Reshaping a nanobody against a bacterial 2Fe-2S domain protein

The target is a bacterial protein with a 2Fe-2S iron-sulfur cluster binding domain, and the sequence used here may be just one domain of it.

Target: MAEDPGPPDSFVVELARSGRQVRVAADTTILQALLAVEPVDFQCLRGECGTCVQRVVAGTPAHRDTVLSPRAKAANKRIAICVSRSRTPVLVLDL

The binder is a 120-residue nanobody, numbered sequentially along its chain, as is the target.

Starting nanobody: QVQLQESGGGLVQPGGSLRLSCAASGSIFSVLLMGWYRQTPGNQRELVATINSNGRTNYADSLKGRFTISRENAENTVYLQMNSLKPEDTAIYYCKYLELISEYEAERYWGQGTQVTVSS

Here is the predicted structure of the unmutated complex.
């Protein structure tokens, strides 16, 4: 069957280690969507402390945090999943 | 319609080496990620290695140093070099491509799998 791309302003997070896929709705953070399926660390939920920073395997983050440096944001190797989203329809995380 | 074809599997003695390859037939617009997973009977597929469009690699922790993923830029072909093979590496190896269809859509393709058997 063809894959459904989902509602507008949503995207898929793929967990690289298992291959598991989780859809992130427009009104849901990556962290919220992942807590249903994976133990993930968080502390402040505001993108300020760095506890929710995860490694990006593929795809391009849409950064909204205040913890990653401008250089780190440009490199697109990390993402603060408590606030940031994705510019690509799939974002692959090292989880 | 894209189809993936693995090759290079087979029987090898412990300590030996194999090189798997995976080629796509059909048109692929933009490959975001290529990779290898493996599966034993009764278990879910597990990560072996991935390589993204920028050439960055990711490996399962237990396999780092023994396996190397690489890609050929012009052909959308991915390779897995497996060295120092152990009986525990016996599995069906599947290649996987993640294609960006557009700015808003992605599609996943899996190969049919190639058997790797490591036994004395």
């Amino acid at each position: 069957m063809a894959e459904d791309p989902g509602p507008p302003d949503s995207f898929v997070v793929e967990l690289a280690r298992s291959g598991r896929q989780v859809r992130v709705a427009a009104d849901t953070t990556i962290l919220q969507a992942l807590l249903a399926v994976e133990p993930v660390d968080f502390q402040c939920l505001r993108g300020e402390c760095g506890t929710c920073v995860q490694r990006v395997v593929a795809g391009t983050p849409a950064h909204r945090d205040t913890v990653l440096s401008p250089r780190a944001k440009a490199a697109n190797k990390r993402i603060a999943i408590c606030v940031s989203r994705s510019r690509t329809p799939v974002l692959v995380l090292d989880l | 319609q894209v189809q993936l074809q693995e090759s290079g599997g087979g029987l090898v003695q412990p300590g030996g080496s194999l090189r798997l390859s995976c080629a796509a037939s059909g048109s692929i617009f933009s490959v975001l990620l290529m990779g290898w997973y493996r599966q034993t009977p009764g278990n879910q597929r597990e990560l072996v290695a991935t390589i993204n469009s920028n050439g960055r690699t990711n490996y399962a922790d237990s396999l780092k140093g023994r396996f190397t993923i690489s890609r050929e830029n012009a052909e959308n072909t991915v390779y897995l070099q497996m060295n120092s093979l152990k009986p525990e590496d016996t599995a069906i190896y599947y290649c996987k491509y993640l294609e960006l269809i557009s700015e808003y859509e992605a599609e996943r393709y899996w190969g049919q799998g190639t058997q790797v058997t490591v036994s004395s």

The site on the target takes in a stretch from E14 to Q21, another around V57 and A58, and a third around P89, V90 and V92. Nothing here has been tested at the bench: every structure and every effect on binding is computed. Each trial alters the working design, the best one so far.

Trial 1. With T50D in CDR2 and L100K in CDR3, the binder is expected to bind far less tightly. T50 only grazes target V57, while L100 rests on target P89. The variant has no reliable pose. Both substitutions put charge beside nonpolar residues, which may be the trouble, but either could be responsible.

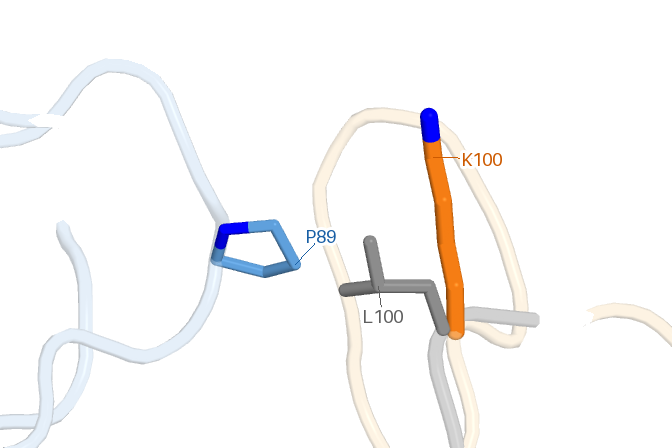
L100K near target P89, overlaid on the earlier design's pose, with the old side chain in gray, the new one in orange and target residues in blue. Only one of the repeated predictions is pictured each time, with dashes for its possible hydrogen bonds; the text goes by what most predictions agree on, which may be fewer bonds.

Trial 2. E103R, in CDR3, registers as a predicted affinity gain. The glutamate hardly reaches target R87 and P89. Arginine engages the target's N-terminal loop, forming a salt bridge with D4, lying against P5 and hydrogen bonding to the G6 backbone. The binder's Y104 also settles onto target P8. A long, positive side chain seems well suited to this acidic, proline-rich stretch, and E103R joins the working design.

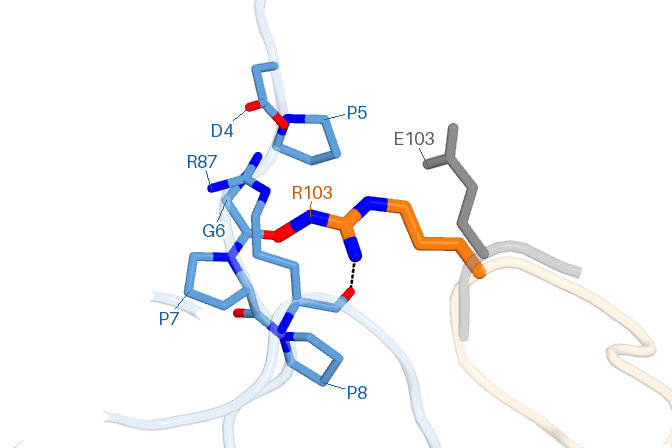
E103R with target D4, P5, G6, P8 and R87.

Trial 3. The CDR3 pair L98V and Y104G is predicted to be strongly destabilizing for binding. L98 sits against target V90, and Y104 against target P8. Valine shortens one side chain and glycine removes the other, so lost nonpolar contact is a likely cause, though no dependable pose emerges to show it.

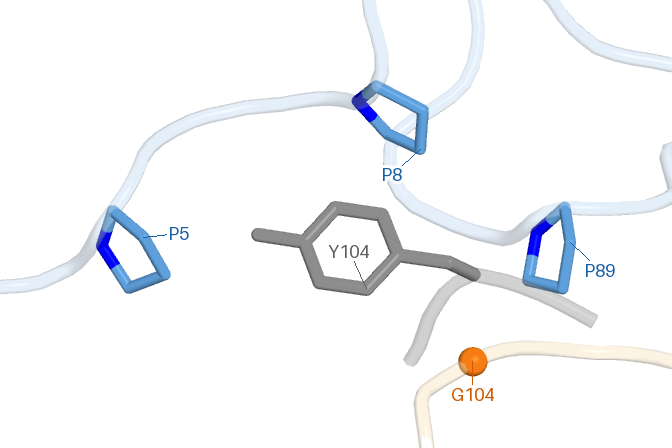
Y104G overlaid on the earlier design's pose, with target P5, P8 and P89.

Trial 4. N58S in CDR2 and R108K in CDR3 are predicted to make a much poorer binder than the working design. N58 touches target V57 and hydrogen bonds to D94, while R108 pairs with target E14 and bonds to Q21. Both replacements keep the general chemistry but have less reach. The variant cannot be placed with confidence, and the two effects cannot be separated.

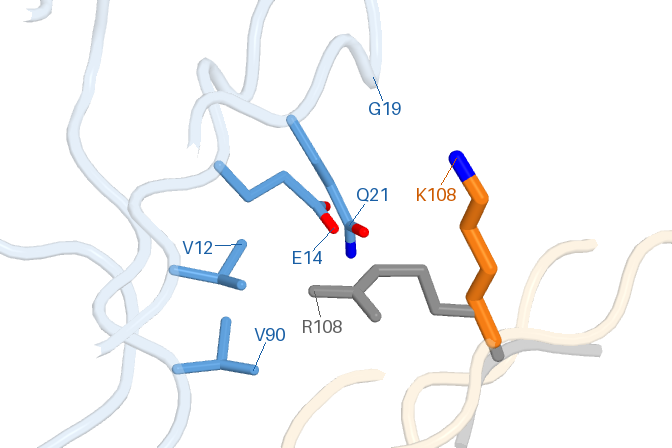
R108K with target E14, G19 and Q21.

Trial 5. For T50V and R56P, both in CDR2, the computed outcome is a loss in binding. Valine brushes target V57 just as threonine does. R56 hydrogen bonds to the backbone of target V56 and lies along K77, whereas proline keeps no lasting contact. That makes R56P the likelier culprit, and a new contact between binder Y104 and target P5 does not make up the difference.

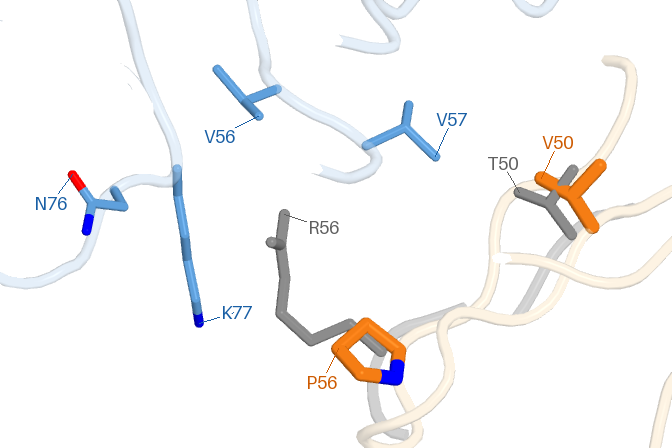
R56P and T50V with target V56, V57 and K77.

Trial 6. With R56I and N58L in CDR2, the binder is expected to bind less tightly. Isoleucine gives up the arginine's hold on target V56 and K77. Leucine leans on target D94 but cannot hydrogen bond to it as N58 does, and framework L47 loses touch with target A16. This edge of the site appears to prefer side chains that donate hydrogen bonds.

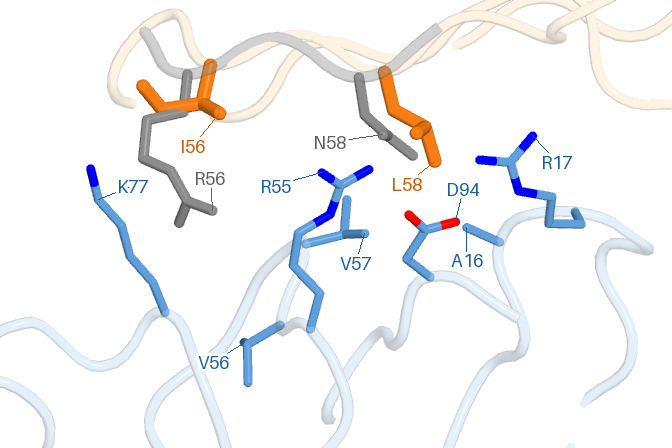
N58L and R56I with target V56, V57, K77 and D94.

Trial 7. L33R in CDR1, together with A106P in CDR3, signals a large predicted drop in affinity. L33 nestles against target A58 and V92, and A106 against V90. No credible pose results. Arginine would bring charge to a hydrophobic patch and proline could distort CDR3, so either is a plausible cause.

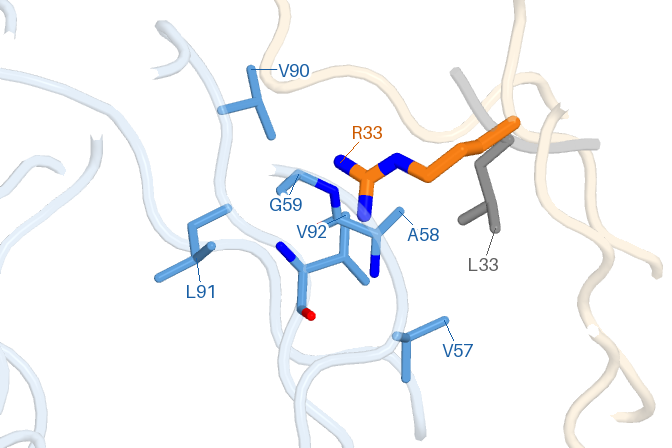
L33R overlaid on the earlier design's pose, with target A58, V90 and V92.

Trial 8. A106S and R108E, both in CDR3, are predicted to stabilize binding. Serine keeps the alanine's contact with target V90 and adds P89, while framework Y37 picks up target S18. Glutamate still touches target Q21, but it gives up the hydrogen bond there and trades the salt bridge with E14 for a like-charge approach. The added packing may outweigh that cost, though the contacts do not fully explain the gain. Both substitutions are carried forward.

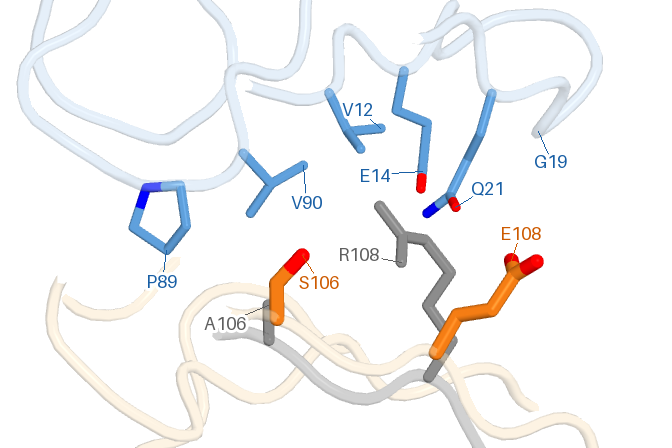
R108E and A106S with target E14, Q21, P89 and V90.

Trial 9. The CDR1 substitutions L32Q and L33E are predicted to leave a far weaker binder. The two leucines cover target A58, G59 and V92, and the variant finds no convincing pose. As with L33R, the likely problem is polar or charged groups on a surface that offers them few partners, although L33 is not changed alone in either trial.

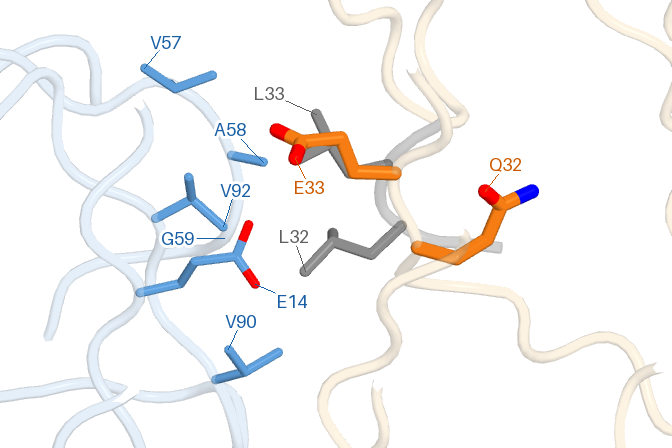
L33E and L32Q overlaid on the earlier design's pose, with target A58, G59 and V92.

Trial 10. For K96H, at the base of CDR3, the modelled outcome is a heavy loss in binding. K96 forms a salt bridge with target E14, and with histidine there is no trustworthy pose. Histidine is shorter and mostly uncharged at neutral pH, so it probably cannot sustain that pairing. Here a single substitution accounts for the whole effect.

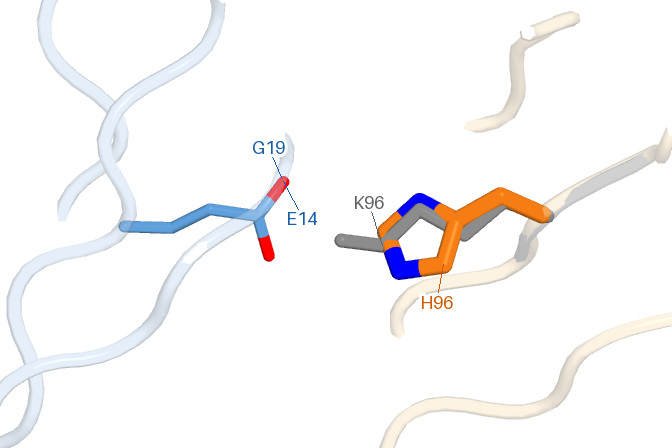
K96H overlaid on the earlier design's pose, with target E14 and G19.

Trial 11. With L100I in CDR3, the binder is expected to bind about as tightly as before. Isoleucine keeps the leucine's contact with target P89 and adds T88. Either hydrophobic shape seems to serve, and the working design keeps its leucine.

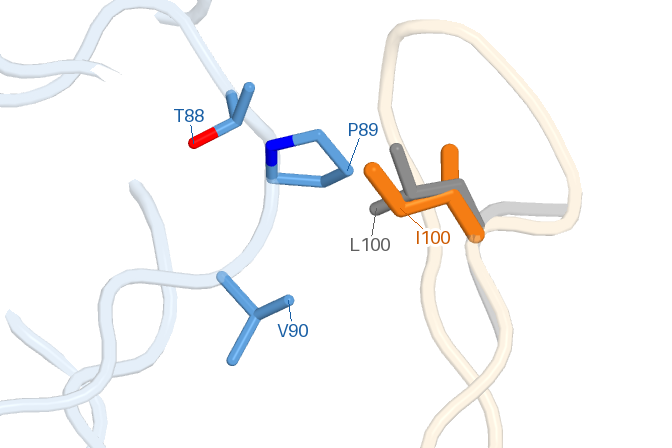
L100I with target T88, P89 and V90.

Trial 12. K96R and Y104F, both in CDR3, point to a steep fall in predicted affinity. Arginine preserves the salt bridge with target E14, and phenylalanine stays on target P8. Framework Y37, however, loses its hydrogen bond to the target A16 backbone and its contacts with S18 and G19. The bulkier arginine may push this part of the interface apart, though a role for Y104F cannot be excluded.

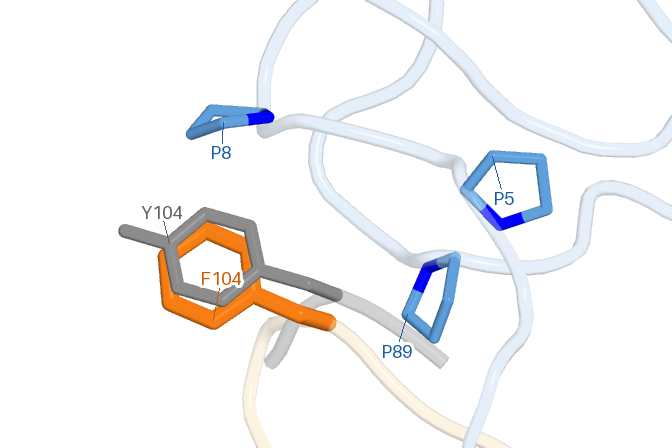
Y104F with target P5, P8 and P89.

Trial 13. N52Q in CDR2 with L98Q in CDR3 is computed to destabilize binding severely. N52 hydrogen bonds to the backbone of target V57, and L98 covers target V90. The variant's pose is too uncertain to read. Glutamine may be too long for the first job, too polar for the second, or both.

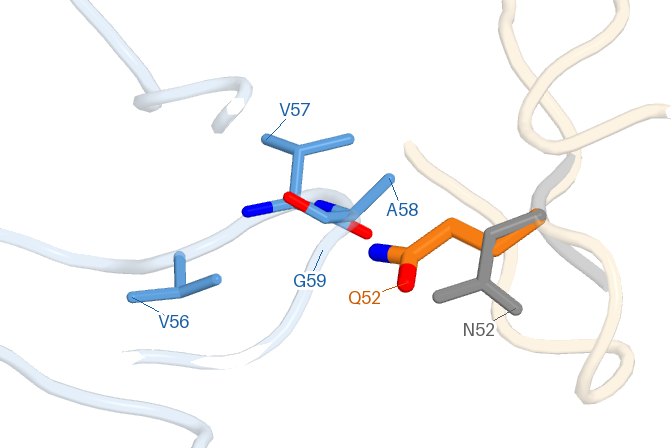
N52Q overlaid on the earlier design's pose, with target V56, V57 and A58.

Trial 14. L32I in CDR1 and E108D in CDR3 are predicted to make a better binder. Isoleucine only skims target A58, G59 and V90, where leucine sits firmly on the first two. Aspartate lets go of target Q21 and stays near the like-charged E14. Elsewhere, binder N58 gains a hydrogen bond to target D94, a contact also seen earlier. With both edited positions touching less, the contacts offer little explanation. The pair enters the working design.

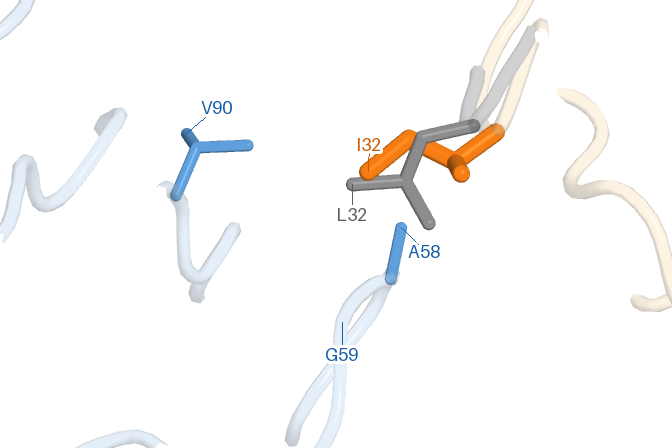
L32I with target A58, G59 and V90.

Trial 15. For N52D in CDR2 and D108R in CDR3, the predicted binding outcome is a loss. The restored arginine bonds to the target G19 backbone and touches Q21, without regaining its salt bridge to E14. Aspartate lacks the asparagine's donor group and drops the hydrogen bond to target V57, while binder N58 loses its bond to target D94. These losses may outweigh new contacts from binder L33 to target V57 and binder L47 to target A16, but neither substitution is isolated.

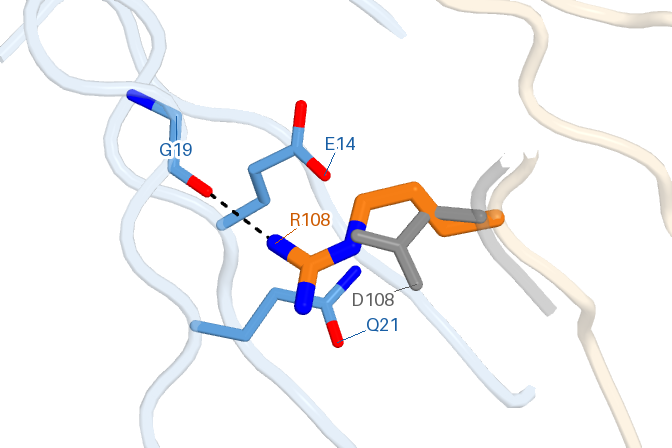
D108R with target E14, G19 and Q21.

Trial 16. With N52D in CDR2 and K96H in CDR3, the binder is expected to bind much less tightly. The original residues supply the hydrogen bond to target V57 and the salt bridge to target E14, and the variant has no well-defined pose. Given trial 10, K96H could be enough to cause this, so little is learned about N52D.

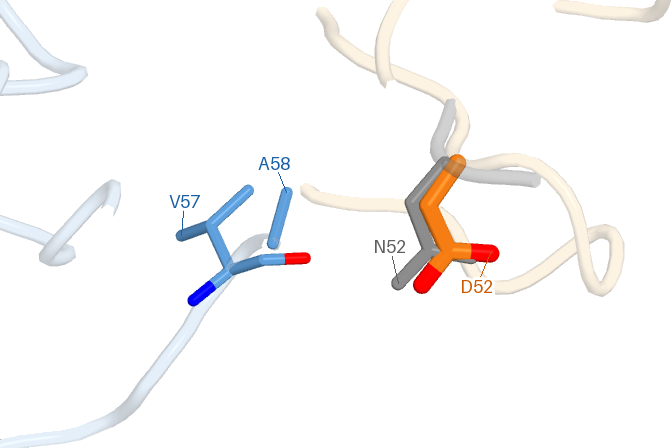
N52D overlaid on the earlier design's pose, with target V57 and A58.

Trial 17. K96H alone, now in the updated working design, again shows a large predicted affinity loss. Without the lysine that pairs with target E14, no reliable pose appears. The dependence on K96 seems to persist after the changes at binder positions 32 and 108.

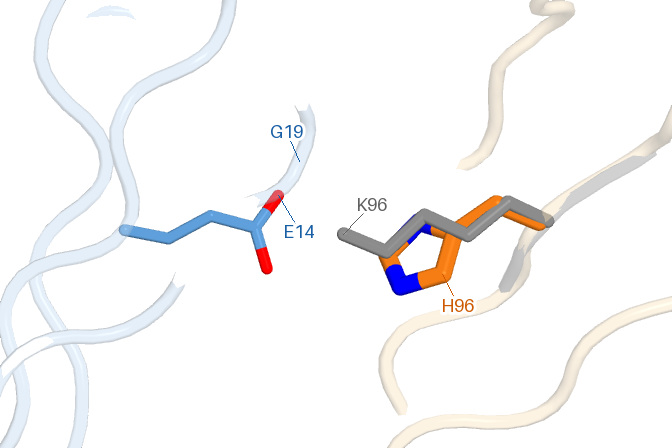
K96H overlaid on the earlier design's pose, beside target E14 and G19.

Trial 18. R56W in CDR2 and Y104I in CDR3 are predicted to be highly destabilizing for binding. R56 bonds to the target V56 backbone and lies along K77, despite the nearby positive charges of R55 and K77. Y104 rests on target P8. The variant cannot be confidently placed. Tryptophan may not reproduce the arginine's reach, and isoleucine has no ring to lay against proline.

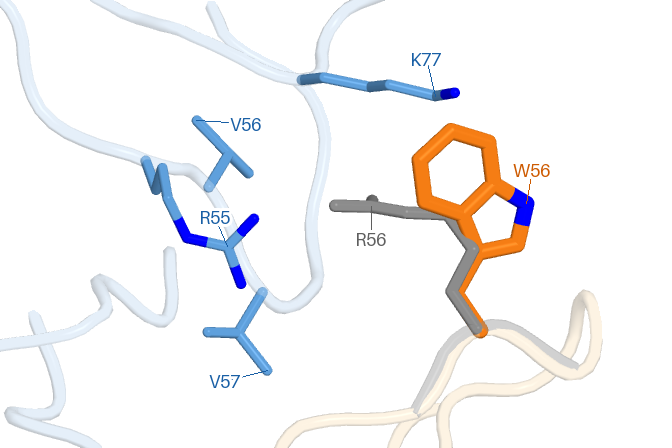
R56W overlaid on the earlier design's pose, with target R55, V56 and K77.

The best design overall comes from trial 14 and differs from the start by L32I, E103R, A106S and R108D. It is predicted to bind far better than the starting nanobody, with moderate confidence in the modelled interface.

Final nanobody: QVQLQESGGGLVQPGGSLRLSCAASGSIFSVILMGWYRQTPGNQRELVATINSNGRTNYADSLKGRFTISRENAENTVYLQMNSLKPEDTAIYYCKYLELISRYESEDYWGQGTQVTVSS

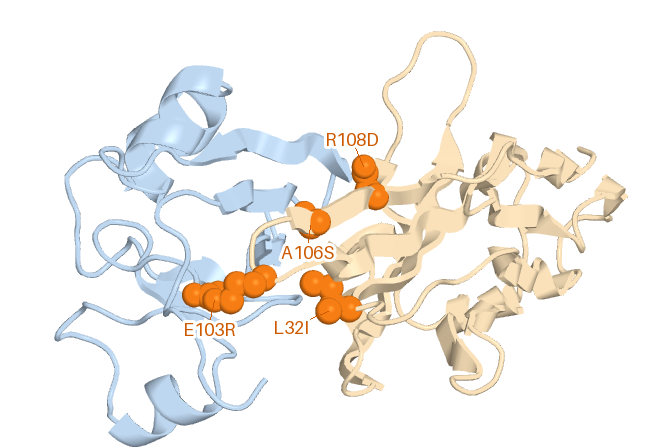
The final complex, with the target in pale blue, the binder in pale orange and the side chains that differ from the start as orange spheres.

For this target, the predictions most clearly favor two positive residues on the binder: lysine at 96 to pair with target E14, and arginine at 103 to reach target D4. They also favor hydrophobic side chains at 33, 98 and 100 over target A58, V92, V90 and P89, with leucine or isoleucine serving at 100. Binder N52, R56 and N58 supply hydrogen bonds to target V57, V56, R55 and D94, while framework Y37 and L47 hold the target's A16 to G19 stretch. Tyrosine at 104 covers target P8, and a small serine at 106 fits against V90. Binder position 108 needs no salt bridge and tolerates an acid.

The predictions argue most firmly against histidine at 96, and arginine there is suspect too. On the weaker evidence of paired substitutions, they also disfavor charged or polar residues at 32, 33, 98 and 100, shrinking L98 or Y104, and replacing the hydrogen bond donors of CDR2.